Editing a nanobody against a YkuS family protein

The target is a YkuS family protein from Sporosarcina, possibly a single domain of it: MKRIAIEQPYEDVATALQARGYETKMFNSDEDVKGYDIGVVRAINEGNTQEFDFPVVSMRGMTIEEAVDAVEHKANLMQ

The starting nanobody, numbered sequentially along its chain, is: QVQLVESGGGLVQPGGSLRLSCAASGFTISNYGMAWFRQAPGKEREGVSWLSGDGSLTTYVDSVKDRFTISRHNANNTVYLQMNMLKPEDTAIYYCAAIESEFFSRKQEYYDYWGQGTQVTVSS

Structure prediction before any mutation:
């Protein structure tokens, strides 16, 4: 089971992913996040690309449904 | 069938330039994160340059910053690495890699598609 880290305030993304059977954890931008497989973040920038040890998708320019589909697609590729 | 094919490697003198190409087939690169990695003799493979899928972020390992430029040319489905001011320590096999669309990572283990590599040798 893939574990998904979701940056605040995207609780609705977390809820949708839970409905699809994923374990999710919300985090604030000042938290150190380890031990997850995929992340959903507000934006990708130079500062945060070095902080995560897992692949991330940005909510910038994405709908909730698009983000959930992207996470599910990536999770399936990792199996 | 997804394929990445690198080209443009060769022998060059210190201070010289090379332009590497990575031609993609079986997918359209326009929404994929693209990266170059390299492996020098006796060393582990390391990241060199990364381009996010939407093009909003371009980043480099410190040792090549201001000398190398990654670019994307969607019309010919090709990614380039322009390498200027080459040094002997840039000698390596250079690999092109793609991460499934919408995602970004600096770590090689998350890249889904890989080329076979092209040799770059910087020597007098």
């Amino acid at each position: 089971m893939k574990r998904i880290a979701i940056e605040q305030p995207y609780e609705d993304v977390a809820t949708a992913l839970q409905a699809r059977g994923y374990e999710t954890k919300m985090f604030n931008s000042d938290e150190d996040v380890k031990g997850y497989d995929i992340g959903v973040v507000r934006a990708i920038n130079e500062g945060n690309t070095q902080e995560f040890d897992f692949p991330v998708v940005s909510m910038r320019g994405m709908t909730i449904e698009e983000a959930v589909d992207a996470v599910e697609h990536k999770a399936n590729l990792m199996q | 069938q997804v394929q990445l094919v690198e080209s443009g490697g060769g022998l060059v003198q210190p201070g010289g330039s090379l332009r590497l190409s990575c031609a993609a087939s079986g997918f359209t690169i326009s929404n994929y994160g693209m990266a170059w990695f390299r492996q020098a003799p006796g060393k582990e493979r390391e990241g060199v340059s990364w381009l996010s899928g939407d093009g909003s972020l371009t980043t480099y390992v410190d040792s090549v910053k201001d000398r190398f430029t990654i670019s994307r040319h969607n019309a010919n489905n090709t990614v380039y690495l322009q390498m200027n001011m080459l040094k002997p320590e840039d000698t390596a096999i250079y690999y092109c890699a793609a991460i499934e669309s919408e995602f970004f990572s600096r770590k090689q283990e998350y890249y889904d598609y890989w080329g076979q590599g092209t040799q770059v040798t910087v020597s007098s």

All structures are computed, and whether an edit strengthens, weakens or maintains binding is likewise a prediction, not a measurement.

The first design combines D54->S in CDR2 with R106->P and Y110->F in CDR3, and its predicted affinity is lower than that of the starting sequence, which remains the reference. In the reference, binder D54 has no stable contact and R106 rests against target T49 and Q50. Binder Y110 lies on target F54, P55 and M78 and hydrogen-bonds to the backbone of target D53. Phenylalanine lacks the hydroxyl for that bond, a possible cost, but the variant cannot be placed reliably on the target.

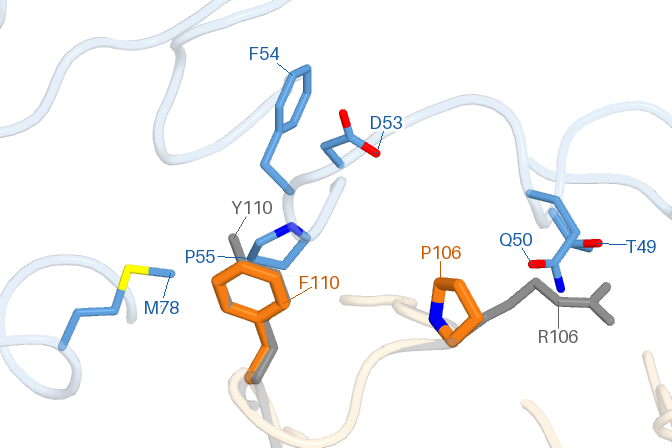
Y110->F and R106->P near target T49, Q50, D53, F54, P55 and M78, with old side chains gray, new ones orange and target residues blue. Dashes in these pictures mark polar contacts in a single prediction; the text counts only contacts that most of the models share.

With S105->R and Y110->R, predicted affinity is again lower. Both original side chains lie against target P55. The modelled pose is uncertain, but long, charged arginines would plausibly suit this nonpolar patch less well than a small serine and a flat ring.

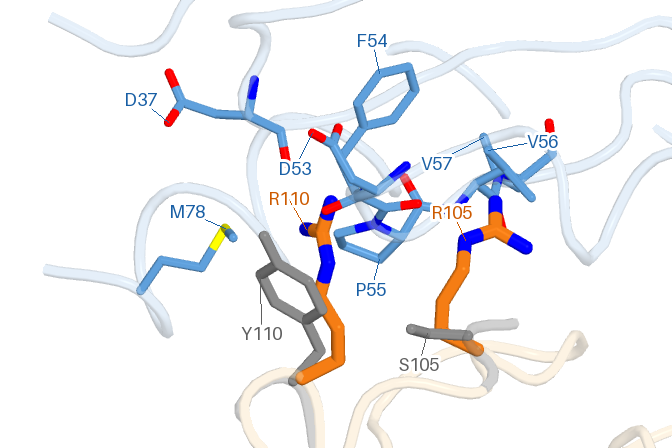
Y110->R and S105->R, overlaid on the reference pose, near target D53, F54, P55 and M78.

Pairing F104->I with D112->W also gives lower predicted affinity, and no dependable pose. Binder F104 normally contacts target I44 and T49 while its backbone hydrogen-bonds to that of target V56, and binder D112 forms a salt bridge with target K74. Isoleucine offers less surface and tryptophan has no negative charge, so either edit could be responsible.

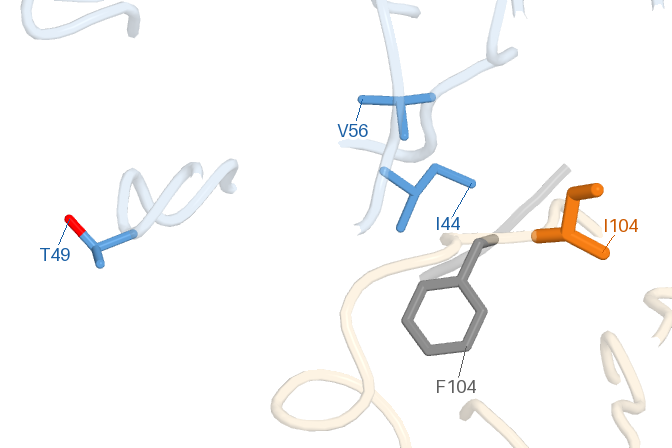
F104->I beside target I44, T49 and V56.

The next design carries D54->S and E102->G. Its predicted affinity is much higher, and it becomes the reference. Binder position 54 has no stable contact before or after. At position 102, glutamate only grazes target V56, V57, S58, M62 and A70, and glycine is similarly peripheral, so the contacts do not explain the gain. Removing a charged side chain from largely nonpolar surroundings may let the loop settle, although the two edits cannot be separated.

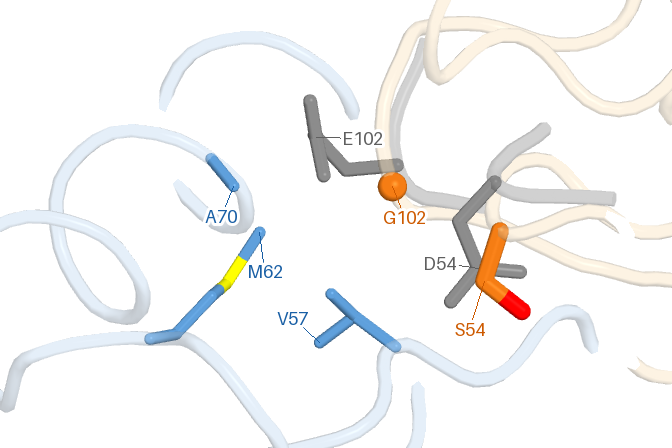
E102->G and D54->S, with target V57, M62 and A70.

Introducing F104->W, R106->P and Y110->F into this reference leaves predicted affinity far lower. Binder W104 keeps the old contacts and adds packing against target V56. However, P106 loses the hydrogen bond that arginine makes to target T49 in this reference, and F110 retains its ring contacts but loses the bond to the target's D53 backbone. Binder L57 and I99 also part from target E46 and K74, respectively. The extra aromatic surface apparently does not offset these losses.

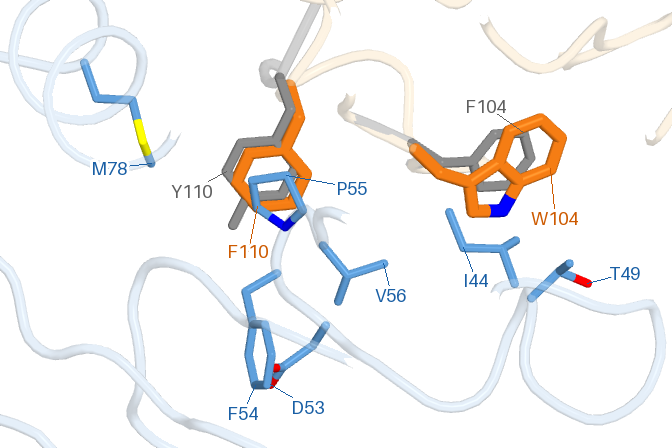
Y110->F and F104->W near target I44, T49, D53, F54, P55, V56 and M78.

For E100->D, F103->N and F104->L, predicted affinity is much lower and the pose is unresolved. In the reference, binder F103 sits between the target's strand and helix, against I38, P55, V56, V57, A70 and K74. A small polar asparagine seems a poor filling for this mostly hydrophobic site. The other edits shrink binder F104 and shorten E100, which hydrogen-bonds to target H73 and lies against target L77.

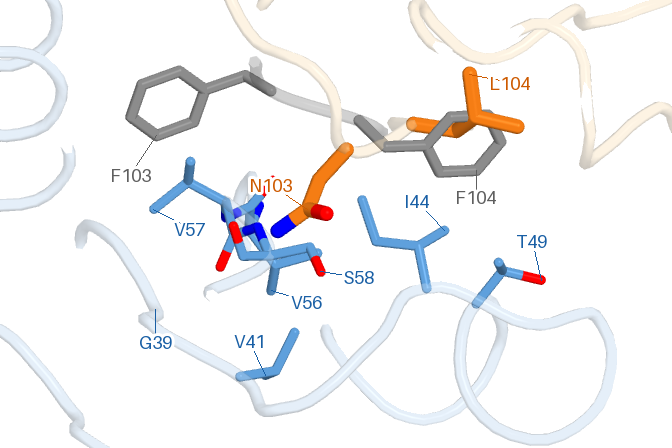
F103->N and F104->L, overlaid on the reference pose, near target I44, T49, V56 and V57.

A design with E100->L, F103->L and Y110->W likewise has far lower predicted affinity. All three new side chains are hydrophobic, yet no reliable complex emerges. Leucine cannot reproduce the glutamate's hydrogen bond to target H73 or the phenylalanine's flat face, and tryptophan places its donor differently from tyrosine. Shape and polar geometry probably matter alongside hydrophobicity.

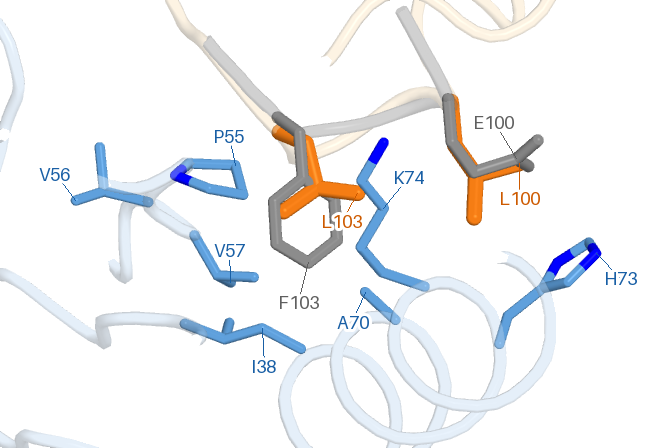
F103->L and E100->L near target I38, P55, V57, A70, H73 and K74.

When L57->P, F103->Y and Y110->F are combined, predicted affinity is sharply lower, with no trustworthy pose. Binder L57, in CDR2, normally rests on target N45, E46 and T49, which proline might not reach. The aromatic edits look conservative, but they add a hydroxyl in nonpolar surroundings at position 103 and remove one that has a partner at position 110.

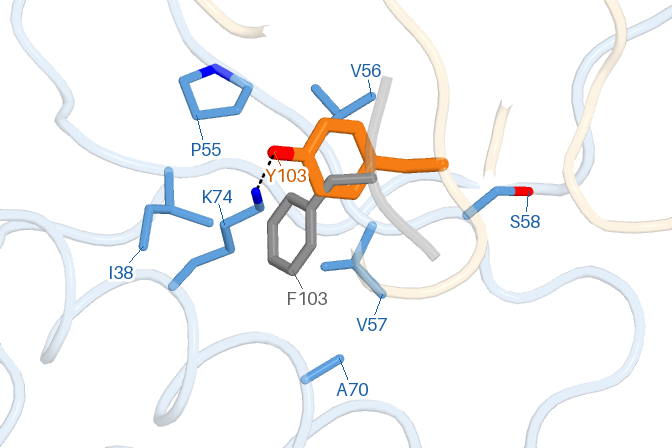
F103->Y among target I38, P55, V56, V57, A70 and K74.

L57->S together with G102->R yields much lower predicted affinity. Binder R102 gains a hydrogen bond to the backbone of target G61 and lies against target M62, while S57 only brushes the target loop that leucine covered. New contacts therefore need not improve a design. Lost CDR2 packing, the difficulty of accommodating arginine, or both may outweigh them.

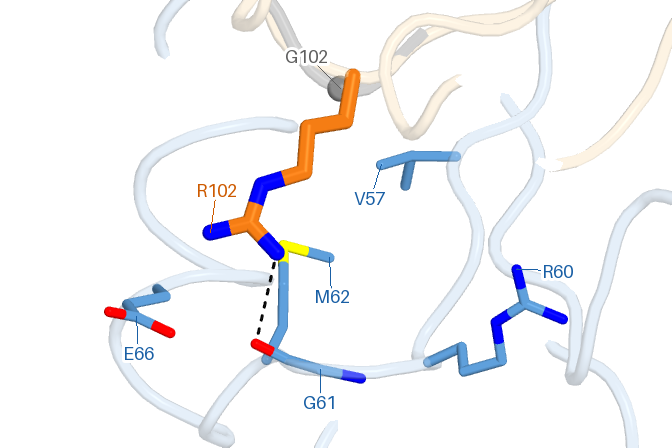
G102->R beside target V57, R60, G61, M62 and E66.

The edits G102->V, F104->V and Y110->L make predicted affinity far lower and leave the binding mode undefined. Smaller aliphatic groups replace the rings that cover target I44 and T49 on one side and target F54, P55 and M78 on the other. Valine at binder position 102 could also restrict a backbone that glycine leaves free.

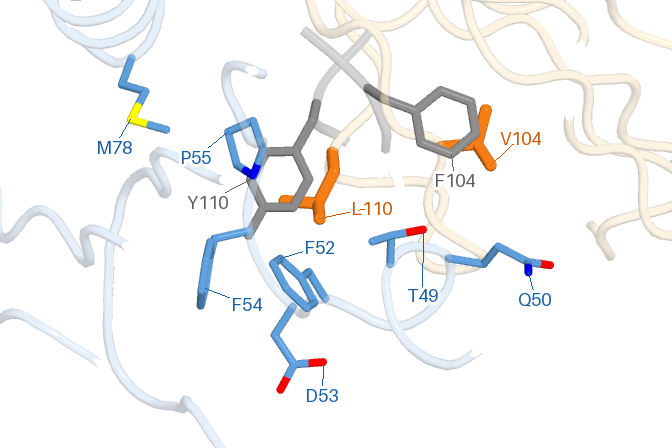
Y110->L and F104->V near target T49, D53, F54, P55 and M78.

With G102->S and F103->L, predicted affinity is much lower. Binder S102, like glycine, makes only glancing contact. L103 still meets target P55, V57 and K74 but no longer reaches I38, V56 or A70, suggesting that it underfills the site. Elsewhere, binder L57, I99 and E100 lose their packing on target E46, K74 and L77, respectively. A contribution from the serine cannot be excluded.

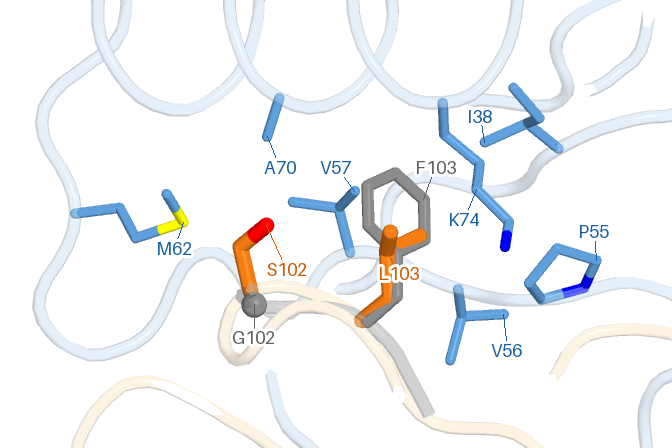
F103->L and G102->S near target I38, P55, V56, V57, M62, A70 and K74.

Another design brings together S56->G, S101->P and R106->P. Predicted affinity is higher, and this becomes the reference, retaining D54->S and E102->G. Binder position 56 remains without stable contact, P101 now skims target V57 and M62, and P106 stays against target Q50 but gives up the hydrogen bond to T49. Meanwhile, binder G102 gains a backbone-to-backbone hydrogen bond with target S58, and binder E100 gains packing against target K74.

The prolines may hold CDR3 in a shape that fits the target strand, although no single edit can be credited. Since R106->P is tolerated here and D54->S is already in place, Y110->F becomes the likeliest source of the first design's loss.

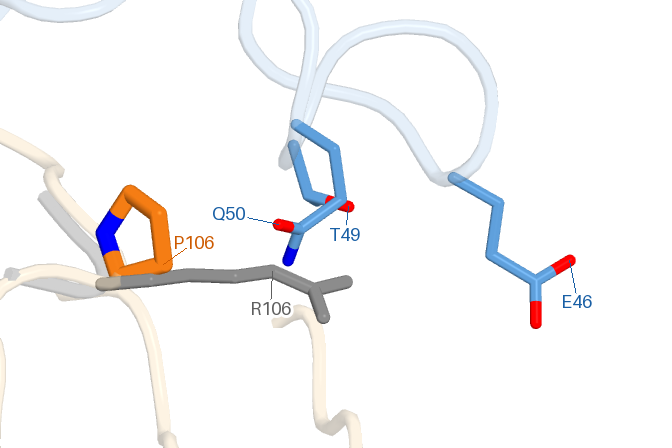
R106->P beside target E46, T49 and Q50.

On this background, G55->M, P101->L and D112->Y give far lower predicted affinity and no convincing pose. Binder G55 and P101 have only marginal contacts, with target R60 and with target V57 and M62, respectively, so any effect there may come from crowding or loop shape. Tyrosine at position 112 cannot maintain the salt bridge with target K74.

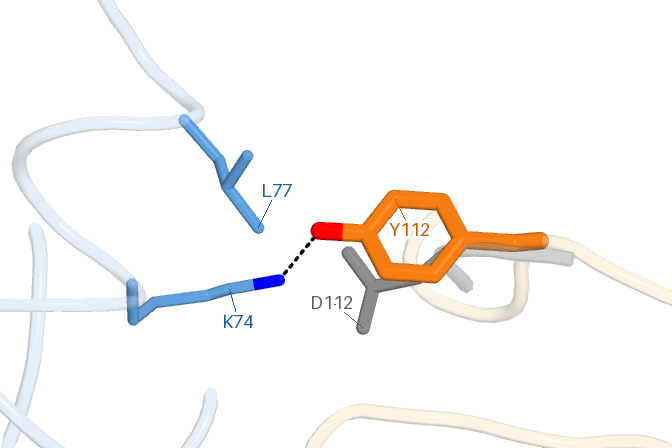
D112->Y beside target K74 and L77.

Predicted affinity for K107->H with Y110->V is much lower, and the placement is again uncertain. Binder K107 hardly meets target D53, so it has little direct contact to lose. Suspicion falls more on the valine, which has neither a ring to cover target F54, P55 and M78 nor a hydroxyl for the D53 backbone.

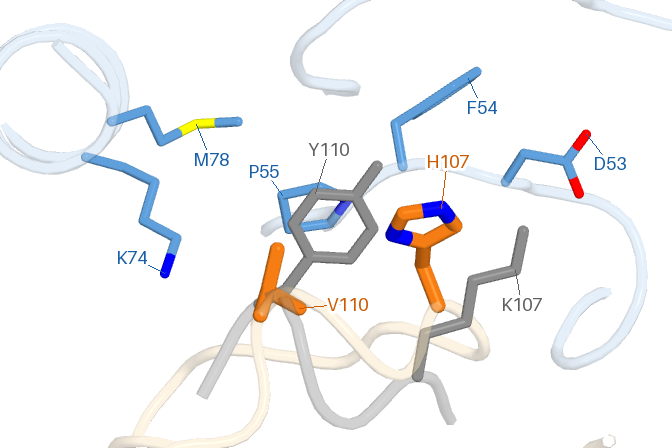
Y110->V and K107->H near target D53, F54, P55, K74 and M78.

F103->Y, F104->L and Y110->I alter the three aromatic contacts together, and predicted affinity is far lower. Without a reliable pose their effects cannot be apportioned. The design adds a polar group at the site lined by target I38, V57 and A70 while removing both flanking rings.

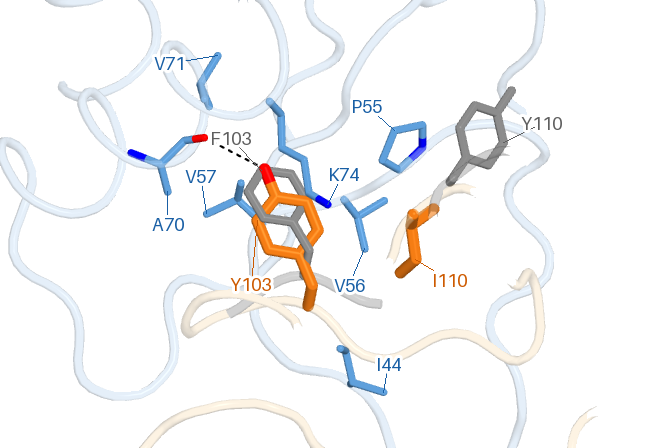
F103->Y and Y110->I near target I44, P55, V56, V57, A70, V71 and K74.

A design bearing G102->A, F103->A and S105->I has much lower predicted affinity and no well-defined complex. Alanine would leave the site of binder F103 largely empty, and a larger side chain at position 105, next to target P55, is unlikely to compensate. Even a methyl group at position 102 might disturb the backbone bond to target S58.

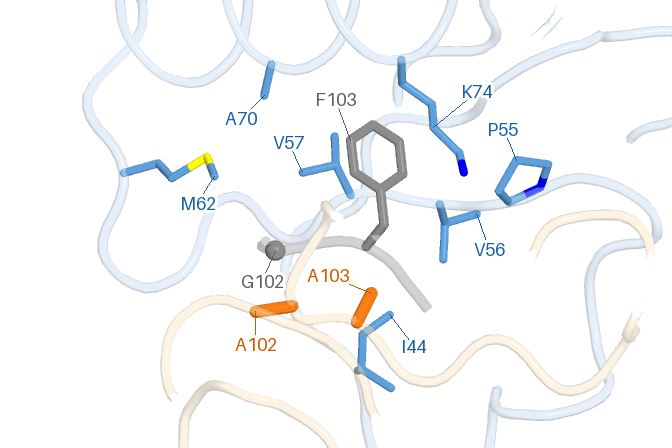
F103->A and G102->A, overlaid on the reference pose, near target P55, V56, V57, M62, A70 and K74.

Combining P101->E, G102->F and F103->Q results in far lower predicted affinity, also without a secure pose. The phenylalanine effectively moves one place along CDR3, leaving polar glutamine at the hydrophobic site. Neighbouring side chains usually point in different directions, so the ring probably cannot do the same job, and the proline-glycine pair beside target V57 and S58 is lost too.

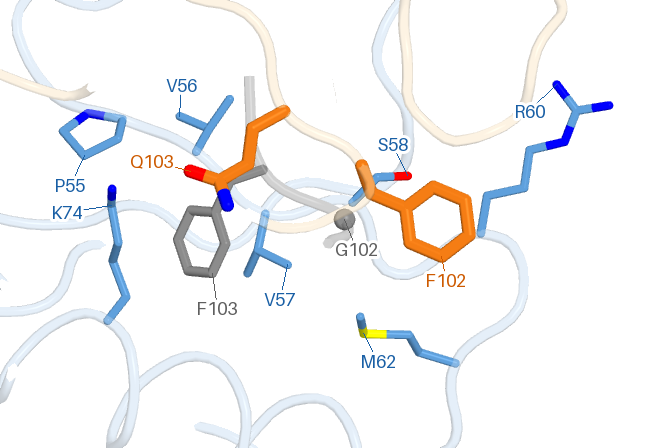
F103->Q and G102->F, overlaid on the reference pose, near target P55, V56, V57, S58, M62 and K74.

For I29->L in CDR1 with L57->S in CDR2, predicted affinity is much lower. Binder position 29 has no stable contact in either form, whereas shortening L57 abolishes its packing against target I44, N45 and E46. Both designs containing this serine lose ground, which points to the leucine as a real support, although an indirect effect of I29->L remains possible.

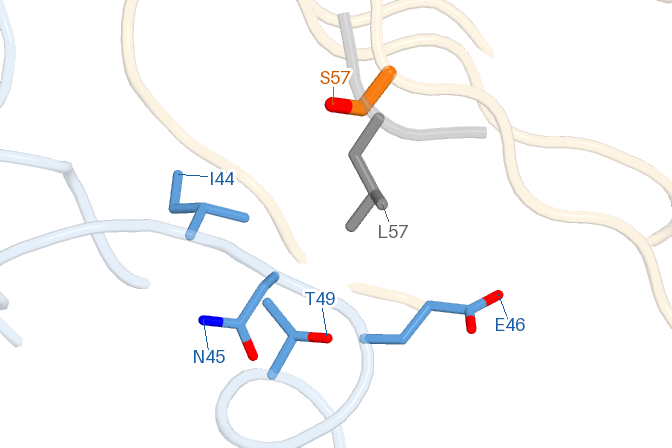
L57->S beside target I44, N45, E46 and T49.

With K107->S and Y110->M, predicted affinity is far lower and the pose is unreliable. The lysine's contact with target D53 is slight. Methionine could supply nonpolar surface near target F54, P55 and M78, but presumably cannot replace tyrosine's combination of a rigid ring and a hydrogen-bond donor.

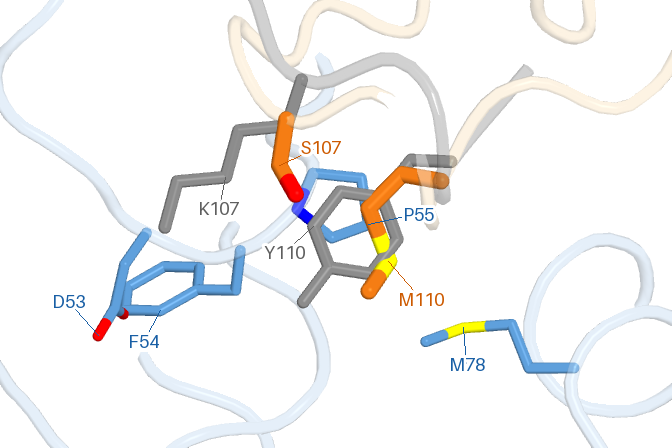
Y110->M and K107->S near target D53, F54, P55 and M78.

The best design overall carries D54->S, S56->G, S101->P, E102->G and R106->P. Its predicted affinity is much higher than that of the starting nanobody, and its interface is modelled with confidence.

Its sequence is: QVQLVESGGGLVQPGGSLRLSCAASGFTISNYGMAWFRQAPGKEREGVSWLSGSGGLTTYVDSVKDRFTISRHNANNTVYLQMNMLKPEDTAIYYCAAIEPGFFSPKQEYYDYWGQGTQVTVSS

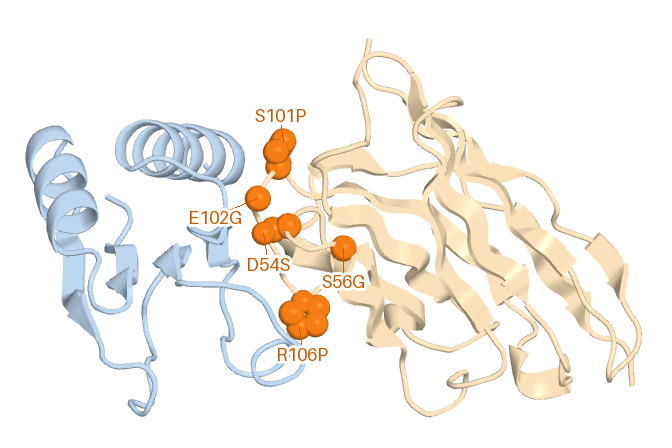
The whole final complex, with the target pale blue, the binder pale orange and side chains that differ from the start as orange spheres.

The predictions favor a binder that lays CDR3 along the target's V56 to S58 strand and anchors it with aromatic side chains. Binder position 103 is best served by phenylalanine, filling the site formed by target I38, P55, V56, V57, A70 and K74. Position 104 favors phenylalanine against target I44 and T49, with its backbone bonded to target V56. Position 110 favors tyrosine, whose ring covers target F54, P55 and M78, whose hydroxyl can reach the target's D53 backbone, and whose own backbone bonds to target K74.

Around these anchors, the models favor leucine at binder position 57 against the target's I44 to E46 loop, glutamate at 100 for target H73, and aspartate at 112 for target K74. Glycine at 102 appears to permit backbone pairing with target S58, a small serine at 105 sits against target P55, and prolines at 101 and 106 may steady the loop. Because edits were always made in combination, these individual preferences are inferences. The predictions argue against replacing the aromatic anchors, even conservatively, against adding a side chain at 102, and against giving up the leucine at 57 or the acidic residues facing the target helix.